A single tryptophan sits near the N-terminus of a flavodoxin family protein from Acetilactobacillus jinshanensis, in a helical stretch rich in phenylalanine. This protein is the target for a 67-residue, two-helix minibinder. All structures and binding effects described here come from computation, and none has been measured.

Target sequence: MNQFGIPFGGIFLFWRVLFVKTLFINASIHRHGHVAKMAHTLIGGMPDITVNLIDKNIKQIGQQGSHQDDFAKICQDVKKADVVILGTPVYCLDMSGYLKTFIDRMSEILVNHLPNPFYGKKIDLVINYEVNPEAVKHISVVVECECHDMHIKYGGAVSSLVEAKKRPL

Starting binder: SDDDTAQDERDKLLLAILDELKDQFAVAMKKYEKAAGAGDKKQMERNLRILEKLTVAIKAVQQLELQ

Computed backbone of the complex, before any changes:
Amino acid sequence: MNQFGIPFGGIFLFWRVLFVKTLFINASIHRHGHVAKMAHTLIGGMPDITVNLIDKNIKQIGQQGSHQDDFAKICQDVKKADVVILGTPVYCLDMSGYLKTFIDRMSEILVNHLPNPFYGKKIDLVINYEVNPEAVKHISVVVECECHDMHIKYGGAVSSLVEAKKRPL
Amino acid sequence: SDDDTAQDERDKLLLAILDELKDQFAVAMKKYEKAAGAGDKKQMERNLRILEKLTVAIKAVQQLELQ
Repeated sequence: MNQFGIPFGGIFLFWRVLFVKTLFINASIHRHGHVAKMAHTLIGGMPDITVNLIDKNIKQIGQQGSHQDDFAKICQDVKKADVVILGTPVYCLDMSGYLKTFIDRMSEILVNHLPNPFYGKKIDLVINYEVNPEAVKHISVVVECECHDMHIKYGGAVSSLVEAKKRPL
Repeated sequence: SDDDTAQDERDKLLLAILDELKDQFAVAMKKYEKAAGAGDKKQMERNLRILEKLTVAIKAVQQLELQ
């Protein structure tokens, strides 16, 4: 109870959560598929910014010429966000090629000693699998290691709507 | 593809509504804080009611998106 006798309530907690800026980076071929639904459930609403990697032109590490590609634009969105949600299906027991390309380009920031737009951010991972749950652990370890190397807080992985509902953002 | 376009337009509308409600929430919160610092209980209560209504509205829009 503060000096004005104001009750502690959900409004002040809701205020803190409401202004967490969220960026959803979708590495599925489906913009509104299971990956997106899990991400929206984890957030408890709409992401503030959505990036569908299928719509972006991101070169493989080492293939970038003198011009910046869409990876640079996404890094500007990362600077605006407090939390980044990475979403991937399981393709061939691994993350999608879209996500792997993105992660390789994140690593390029470190290798080239560039300013790190991910520094101090949080990454949560969403993984949609159909058959092989073992891929979830593998993908999570890869993302966790990348987060450690880039000074990112890793929030862990969810792989079902039930898990996404239980985990606070 | 036509389903994606319709969902994209719905998402744009919902996000725009949320942005406006969040802006109004921020305004009401600042007015509440100013009233609290001044000891103005009437303005505190007024802005708290506005914050309560905005909370309900924001939650409703978020739940509509999740359907």

The starting design has no reliably predicted position on the target. Each mutant is made from the best design so far, called the baseline, and compared with it. Residues belong to the binder unless assigned to the target.

The first mutant changes Asp19 to Asn in helix 1 and Leu48 to Val in helix 2. The predicted effect is positive, and both edits enter the baseline. The binder now settles into place, with Val48 against target Phe8 and Asn19 grazing target Asp48. Removing a negative charge near that aspartate may help, as may the smaller valine.

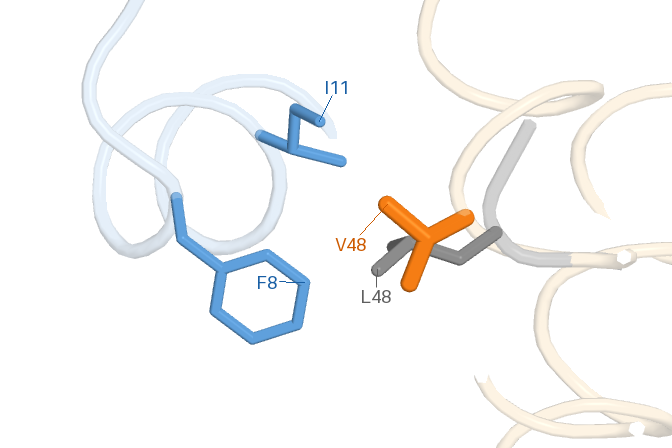
Leu48 to Val beside target Phe8 and Ile11, with the old side chain gray, the new one orange and target residues blue. Only one of the repeated predictions is pictured each time, with dashes for its possible hydrogen bonds; the text goes by what most predictions agree on, which may be fewer bonds.

Returning Val48 to Leu while changing Glu65 to Arg gives a large predicted loss. Val48 lay on target Phe8, and Glu65 hydrogen-bonded to target His40 and leaned on Met46. The mutant has no dependable placement, and either edit could be responsible.

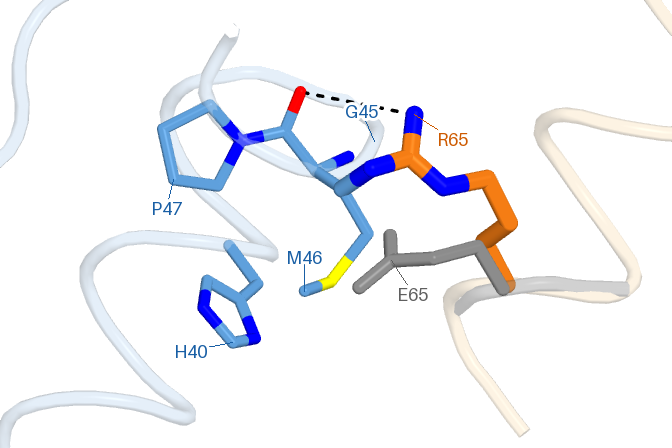
Glu65 to Arg near target His40, Gly45, Met46 and Pro47.

Leu18 to Arg, in helix 1, is favored by the calculation and is carried forward. Leucine only brushed target Met46, whereas arginine hydrogen-bonds to its backbone and forms a salt bridge with target Asp48. A long, positive side chain appears to suit this loop's carbonyl and carboxylate oxygens. Glu65 also shifts its hydrogen bond from target His40 to the Met46 backbone.

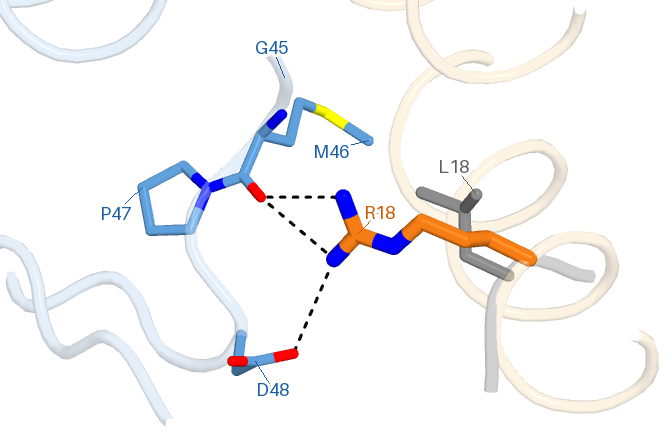
Leu18 to Arg with target Gly45, Met46, Pro47 and Asp48.

With Leu14 to Ala, Leu51 to Trp, Glu52 to Ala and Leu66 to Glu, predicted binding is much weaker. Trp51 keeps target Phe8 and exchanges Ile11 for Phe12, but the other edited positions lose their contacts, including those of Leu66 with target His40, Gly44 and Gly45. Lys22 and Phe25 also leave target Leu18, so the damage is widely spread.

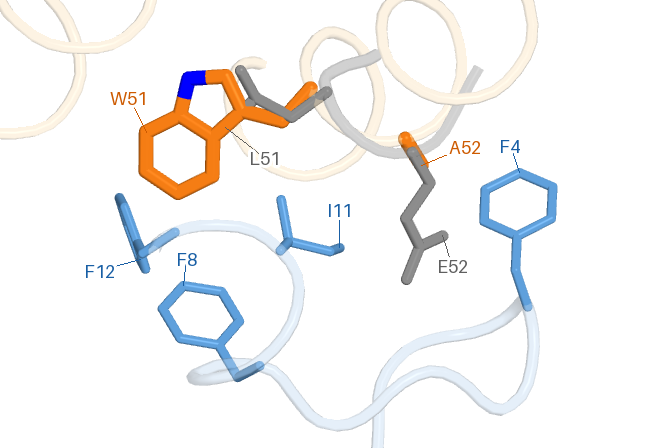
Leu51 to Trp and Glu52 to Ala near target Phe4, Phe8, Ile11 and Phe12.

Lys22 to Glu with Leu66 to Phe is predicted to be strongly deleterious, and the binding mode becomes uncertain. Lys22, in helix 1, lay across target Leu18 and Phe19, hydrogen-bonded to the Leu18 backbone and paired with Asp48. Glutamate would plausibly repel that aspartate, although the larger ring at position 66 may contribute.

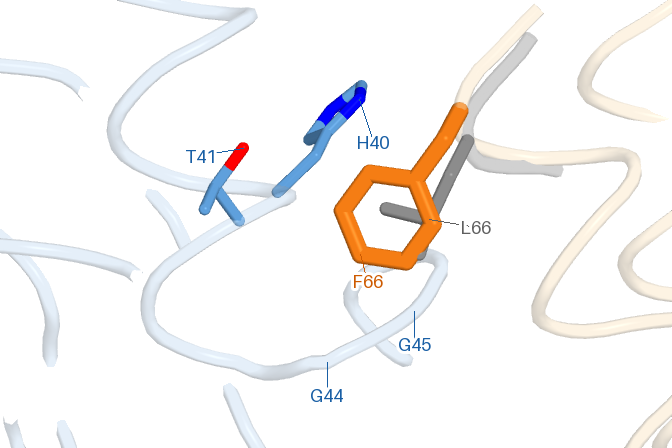
Leu66 to Phe beside target His40, Thr41, Gly44 and Gly45.

A large predicted loss accompanies Asp4 to Arg, Met29 to Ile, Ile58 to Lys and Gln62 to Arg. No convincing complex remains. Asp4 had paired with target Arg31, Met29 covered target Phe8 and Trp15, and Ile58 rested on target Phe14 and Leu18. Opposing like charges and putting lysine on a hydrophobic patch are both possible causes.

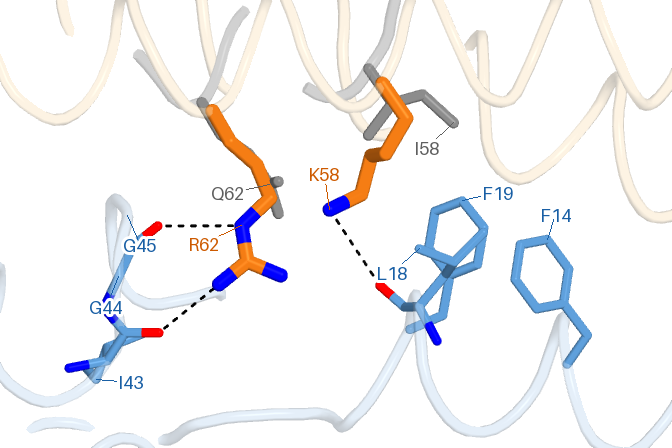
Ile58 to Lys and Gln62 to Arg near target Phe14, Leu18, Phe19, Ile43, Gly44 and Gly45.

For Lys41 to Glu and Gln62 to Glu, both in helix 2, the predicted effect is negative. Position 41 loses a faint contact with target Phe4, and position 62 loses one with target Phe14 while staying near Gly44 and Gly45. Such small changes explain little, though a carboxylate may be poorly suited to these uncharged surroundings.

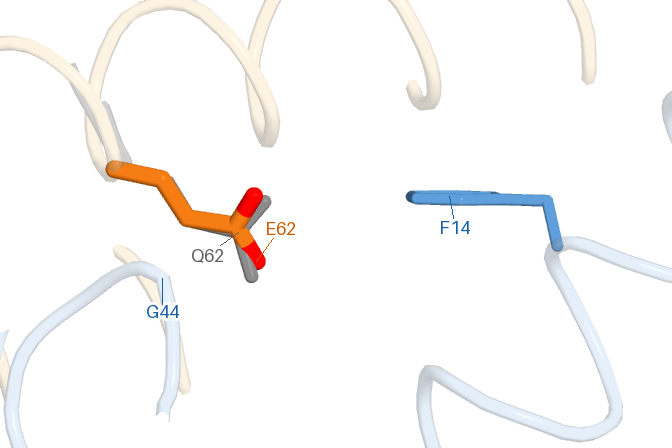
Gln62 to Glu with target Phe14 and Gly44.

Leu66 to Pro, near the end of helix 2, is strongly disfavored by the calculation. Leucine fitted against target His40, Gly44 and Gly45, while proline only skims this region. Glu65 slips off target Gly45, and the distant salt bridge from Asp4 to target Arg31 disappears. Proline lacks both leucine's reach and a backbone NH, so it probably weakens the packing and the helix end together.

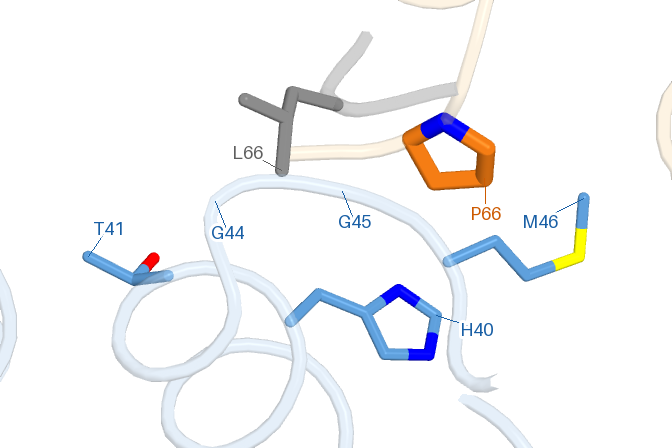
Leu66 to Pro against target His40, Thr41, Gly44, Gly45 and Met46.

Changing the neighboring Glu65 to Leu makes predicted binding far weaker and leaves the binder's position unresolved. Glutamate packed against target Gly45 and Met46 and hydrogen-bonded to the Met46 backbone. Leucine cannot supply that bond, which suggests that polar recognition of the loop matters here.

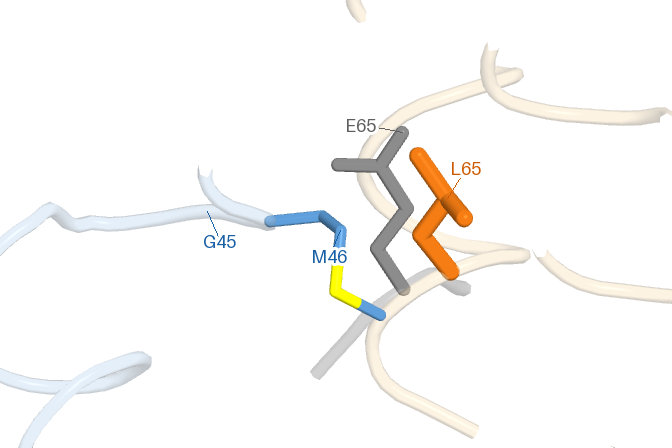
Glu65 to Leu beside target Gly45 and Met46.

Asp8 to Asn with Met44 to Ile produces a predicted loss. Asn8 preserves the hydrogen bond to target His32, but Asp4 no longer rests on that histidine, and Ile44 loses methionine's light touch on target Phe4. The cost could come from the missing charge or the shorter, branched side chain.

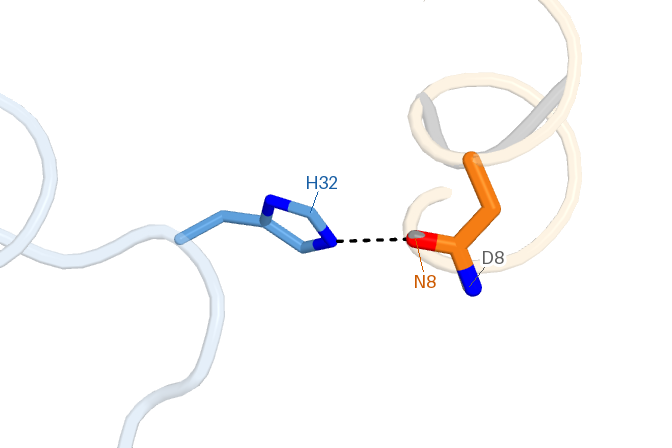
Asp8 to Asn beside target His32.

The pair Tyr32 to Phe and Leu66 to Tyr is predicted to be deleterious. Neither ring at position 32 holds a steady contact. Tyr66 keeps target Gly44 but gives up His40 and Gly45, so it may fit this surface less well than leucine.

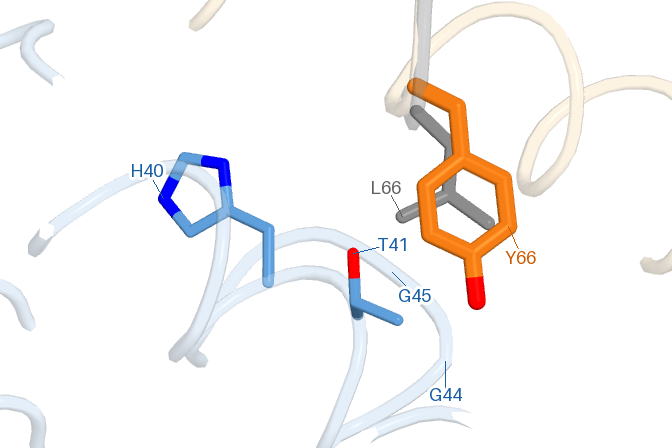
Leu66 to Tyr near target His40, Thr41, Gly44 and Gly45.

When Leu15 goes to Glu and Tyr32 to Trp, both in helix 1, the predicted effect is strongly negative and no reliable arrangement emerges. Leu15 only grazed target Met46 and Pro47, and Tyr32 had no lasting contact, so the old contacts do not account for the loss. A new negative charge near target Asp48 is one possibility.

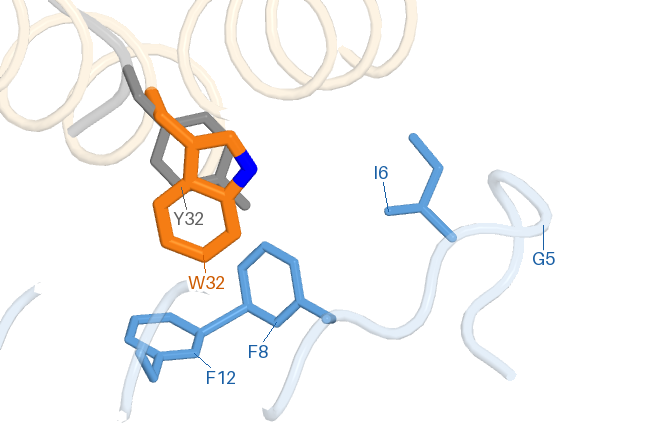
Tyr32 to Trp near target Gly5, Ile6, Phe8 and Phe12.

Phe25 to Leu, Glu33 to Asp, Gln62 to Arg and Leu66 to Phe together weaken predicted binding. Leu25 retains target Trp15 and Phe19 but not Ile11, Phe14 or Leu18, and Asp33 loses a marginal contact with Trp15. Arg62 packs on target Phe14 and hydrogen-bonds to the Gly44 backbone, while Phe66 adds target Thr41. These new contacts bring no net benefit, and no single edit can be blamed.

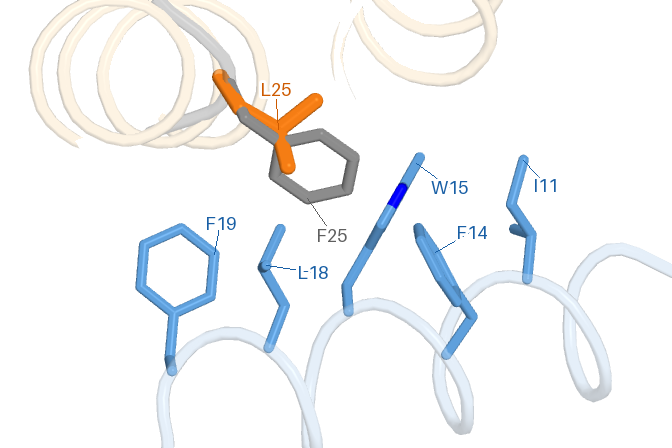
Phe25 to Leu among target Ile11, Phe14, Trp15, Leu18 and Phe19.

Asp8 to Ala, in helix 1, is disfavored by the calculation. The hydrogen bond to target His32 vanishes, Asp4 and Gln7 leave the same histidine, and Asp4 loses its salt bridge with target Arg31. Asp8 thus seems to hold this end of the helix against the target loop.

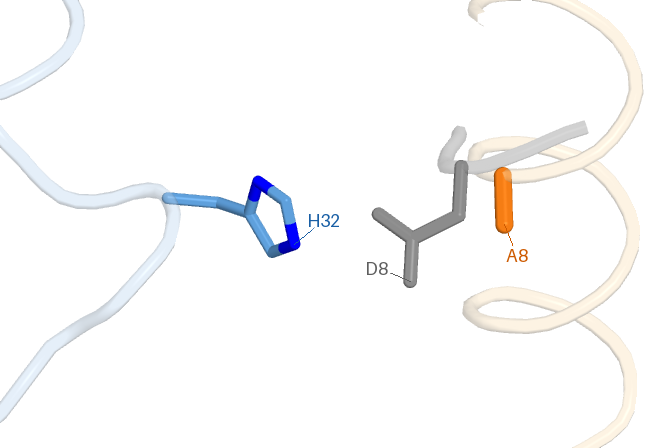
Asp8 to Ala beside target His32.

Ala38 to Ser with Gln62 to Leu gives a predicted gain, and both join the baseline. Position 38 makes no steady contact either way. Leu62 replaces glutamine's glancing contacts with packing on target Leu18, a reasonable hydrophobic match. Leu54 and Ile58 now meet target Trp15 and Thr55 hydrogen-bonds to it, while Met29 leaves it and Lys22 and Phe25 cease packing on target Leu18. Leu62 is the likelier cause, though it is not tested alone.

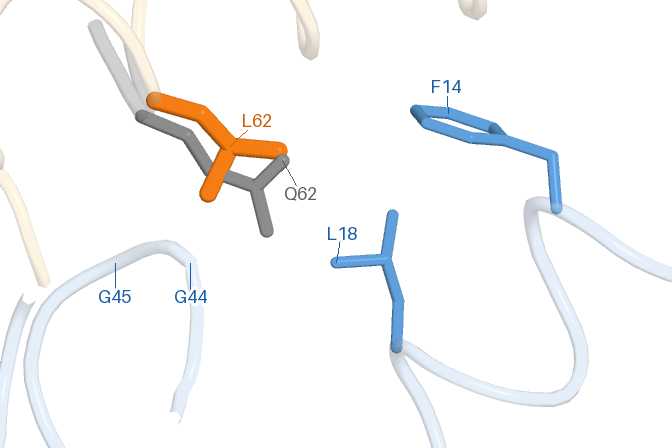
Gln62 to Leu with target Phe14, Leu18, Gly44 and Gly45.

Glu9 to Ala and Asp11 to Asn, in helix 1, are predicted to be roughly neutral and are not retained. Position 9 stays clear of the target, and Asn11 lies on target Met46 as aspartate did, a contact that apparently needs no charge.

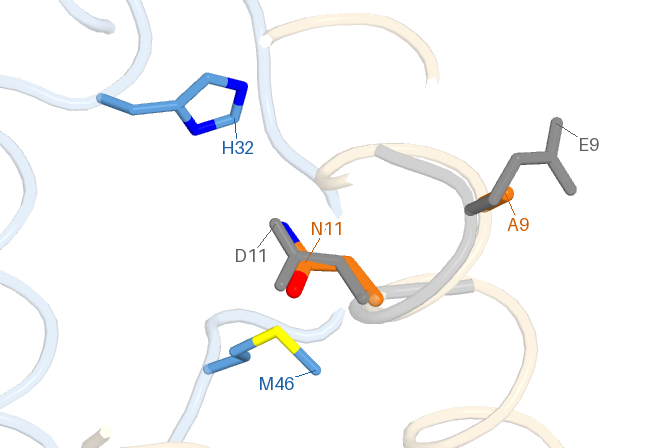
Asp11 to Asn and Glu9 to Ala near target His32 and Met46.

Predicted binding is much weaker with Asp4 to Asn and Phe25 to Tyr. Asn4 loosens its contact with target His32. Tyr25 keeps target Phe19 but moves from Trp15 to Leu18, and Leu54 and Thr55 also lose Trp15. The added hydroxyl may disturb this hydrophobic cluster, although the edit at position 4 could share the cost.

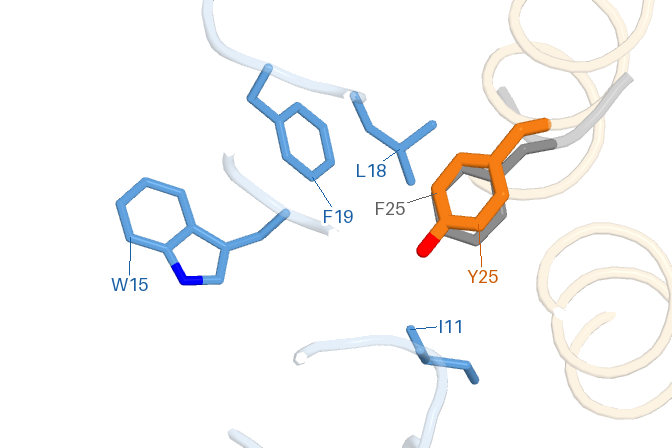
Phe25 to Tyr among target Ile11, Trp15, Leu18 and Phe19.

Combining Gln7 to Asn, Leu21 to Ile, Leu54 to Thr and Ile58 to Phe has a large negative predicted effect. Asn7 still meets target His32, Ile21 still grazes target Trp15, and Phe58 keeps target Phe14, Trp15 and Leu18. Thr54 covers the tryptophan less than leucine did, but Thr55 gains packing there. The contacts leave the size of the loss unexplained.

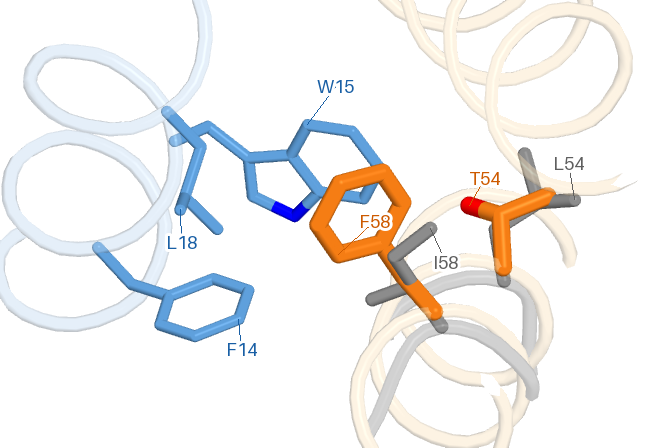
Ile58 to Phe and Leu54 to Thr beside target Phe14, Trp15 and Leu18.

Thr5 to Asp, Asp11 to Asn, Glu20 to Lys and Phe25 to Leu, all in helix 1, are predicted to be beneficial and are kept. Positions 5 and 20 make no steady contact, Asn11 stays on target Met46, and Leu25 holds target Trp15 and Phe19. Ala26 gains target Phe19, Lys22 regains target Leu18 and Leu15 moves from target Met46 to Asp48, while Leu54 and Ile58 leave the tryptophan. Leu25 has already appeared in a disfavored mutant and Asn11 in a neutral one, so the gain can only be credited to the combination.

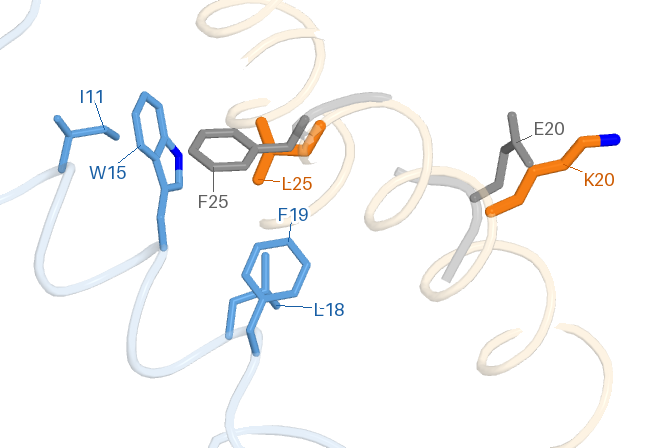
Phe25 to Leu and Glu20 to Lys, with target Ile11, Trp15, Leu18 and Phe19.

This mutant is the best design overall, with a confidently modelled interface and far stronger predicted binding than the start. It carries Asp5, Asn11, Arg18, Asn19, Lys20, Leu25, Ser38, Val48 and Leu62.

Final binder: SDDDDAQDERNKLLLAIRNKLKDQLAVAMKKYEKAAGSGDKKQMERNVRILEKLTVAIKAVLQLELQ

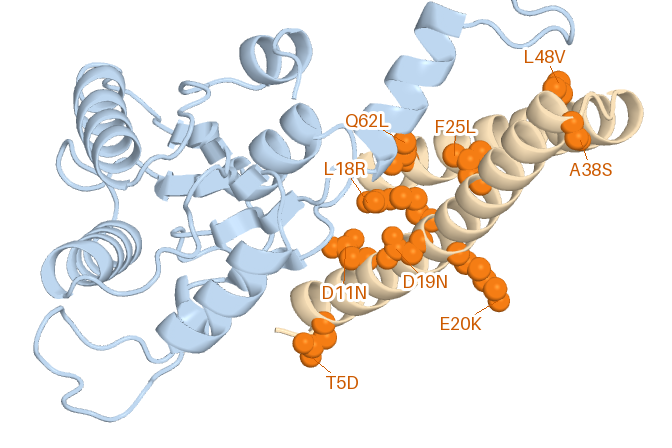
The final complex, with the target pale blue, the binder pale orange and side chains that differ from the start as orange spheres.

The predictions favor hydrophobic cover for the target helix bearing Phe14, Trp15, Leu18 and Phe19. Binder Leu25, Ala26, Met29, Leu51, Ile58 and Leu62 provide it, and Thr55 adds a hydrogen bond to the tryptophan. Tyr32, Lys41, Met44 and Val48 gather around target Phe4.

At the target loops, the calculations mostly favor matched polar groups. Arg18 and Lys22 supply positive charge to target Asp48, Arg18 and Glu65 hydrogen-bond to the target Met46 backbone, and Asp4 and Asp8 engage target Arg31 and His32. Leucine at position 66 covers target His40, Gly44 and Gly45, and no mutant replacing it is favored.

The clearest things to avoid, from single edits, are losing the hydrogen-bonding side chain at position 8 or 65 and placing proline at 66. Combined edits argue more tentatively against acidic residues at 15 or 22, tyrosine at 25, lysine or phenylalanine at 58 and aromatic rings at 66.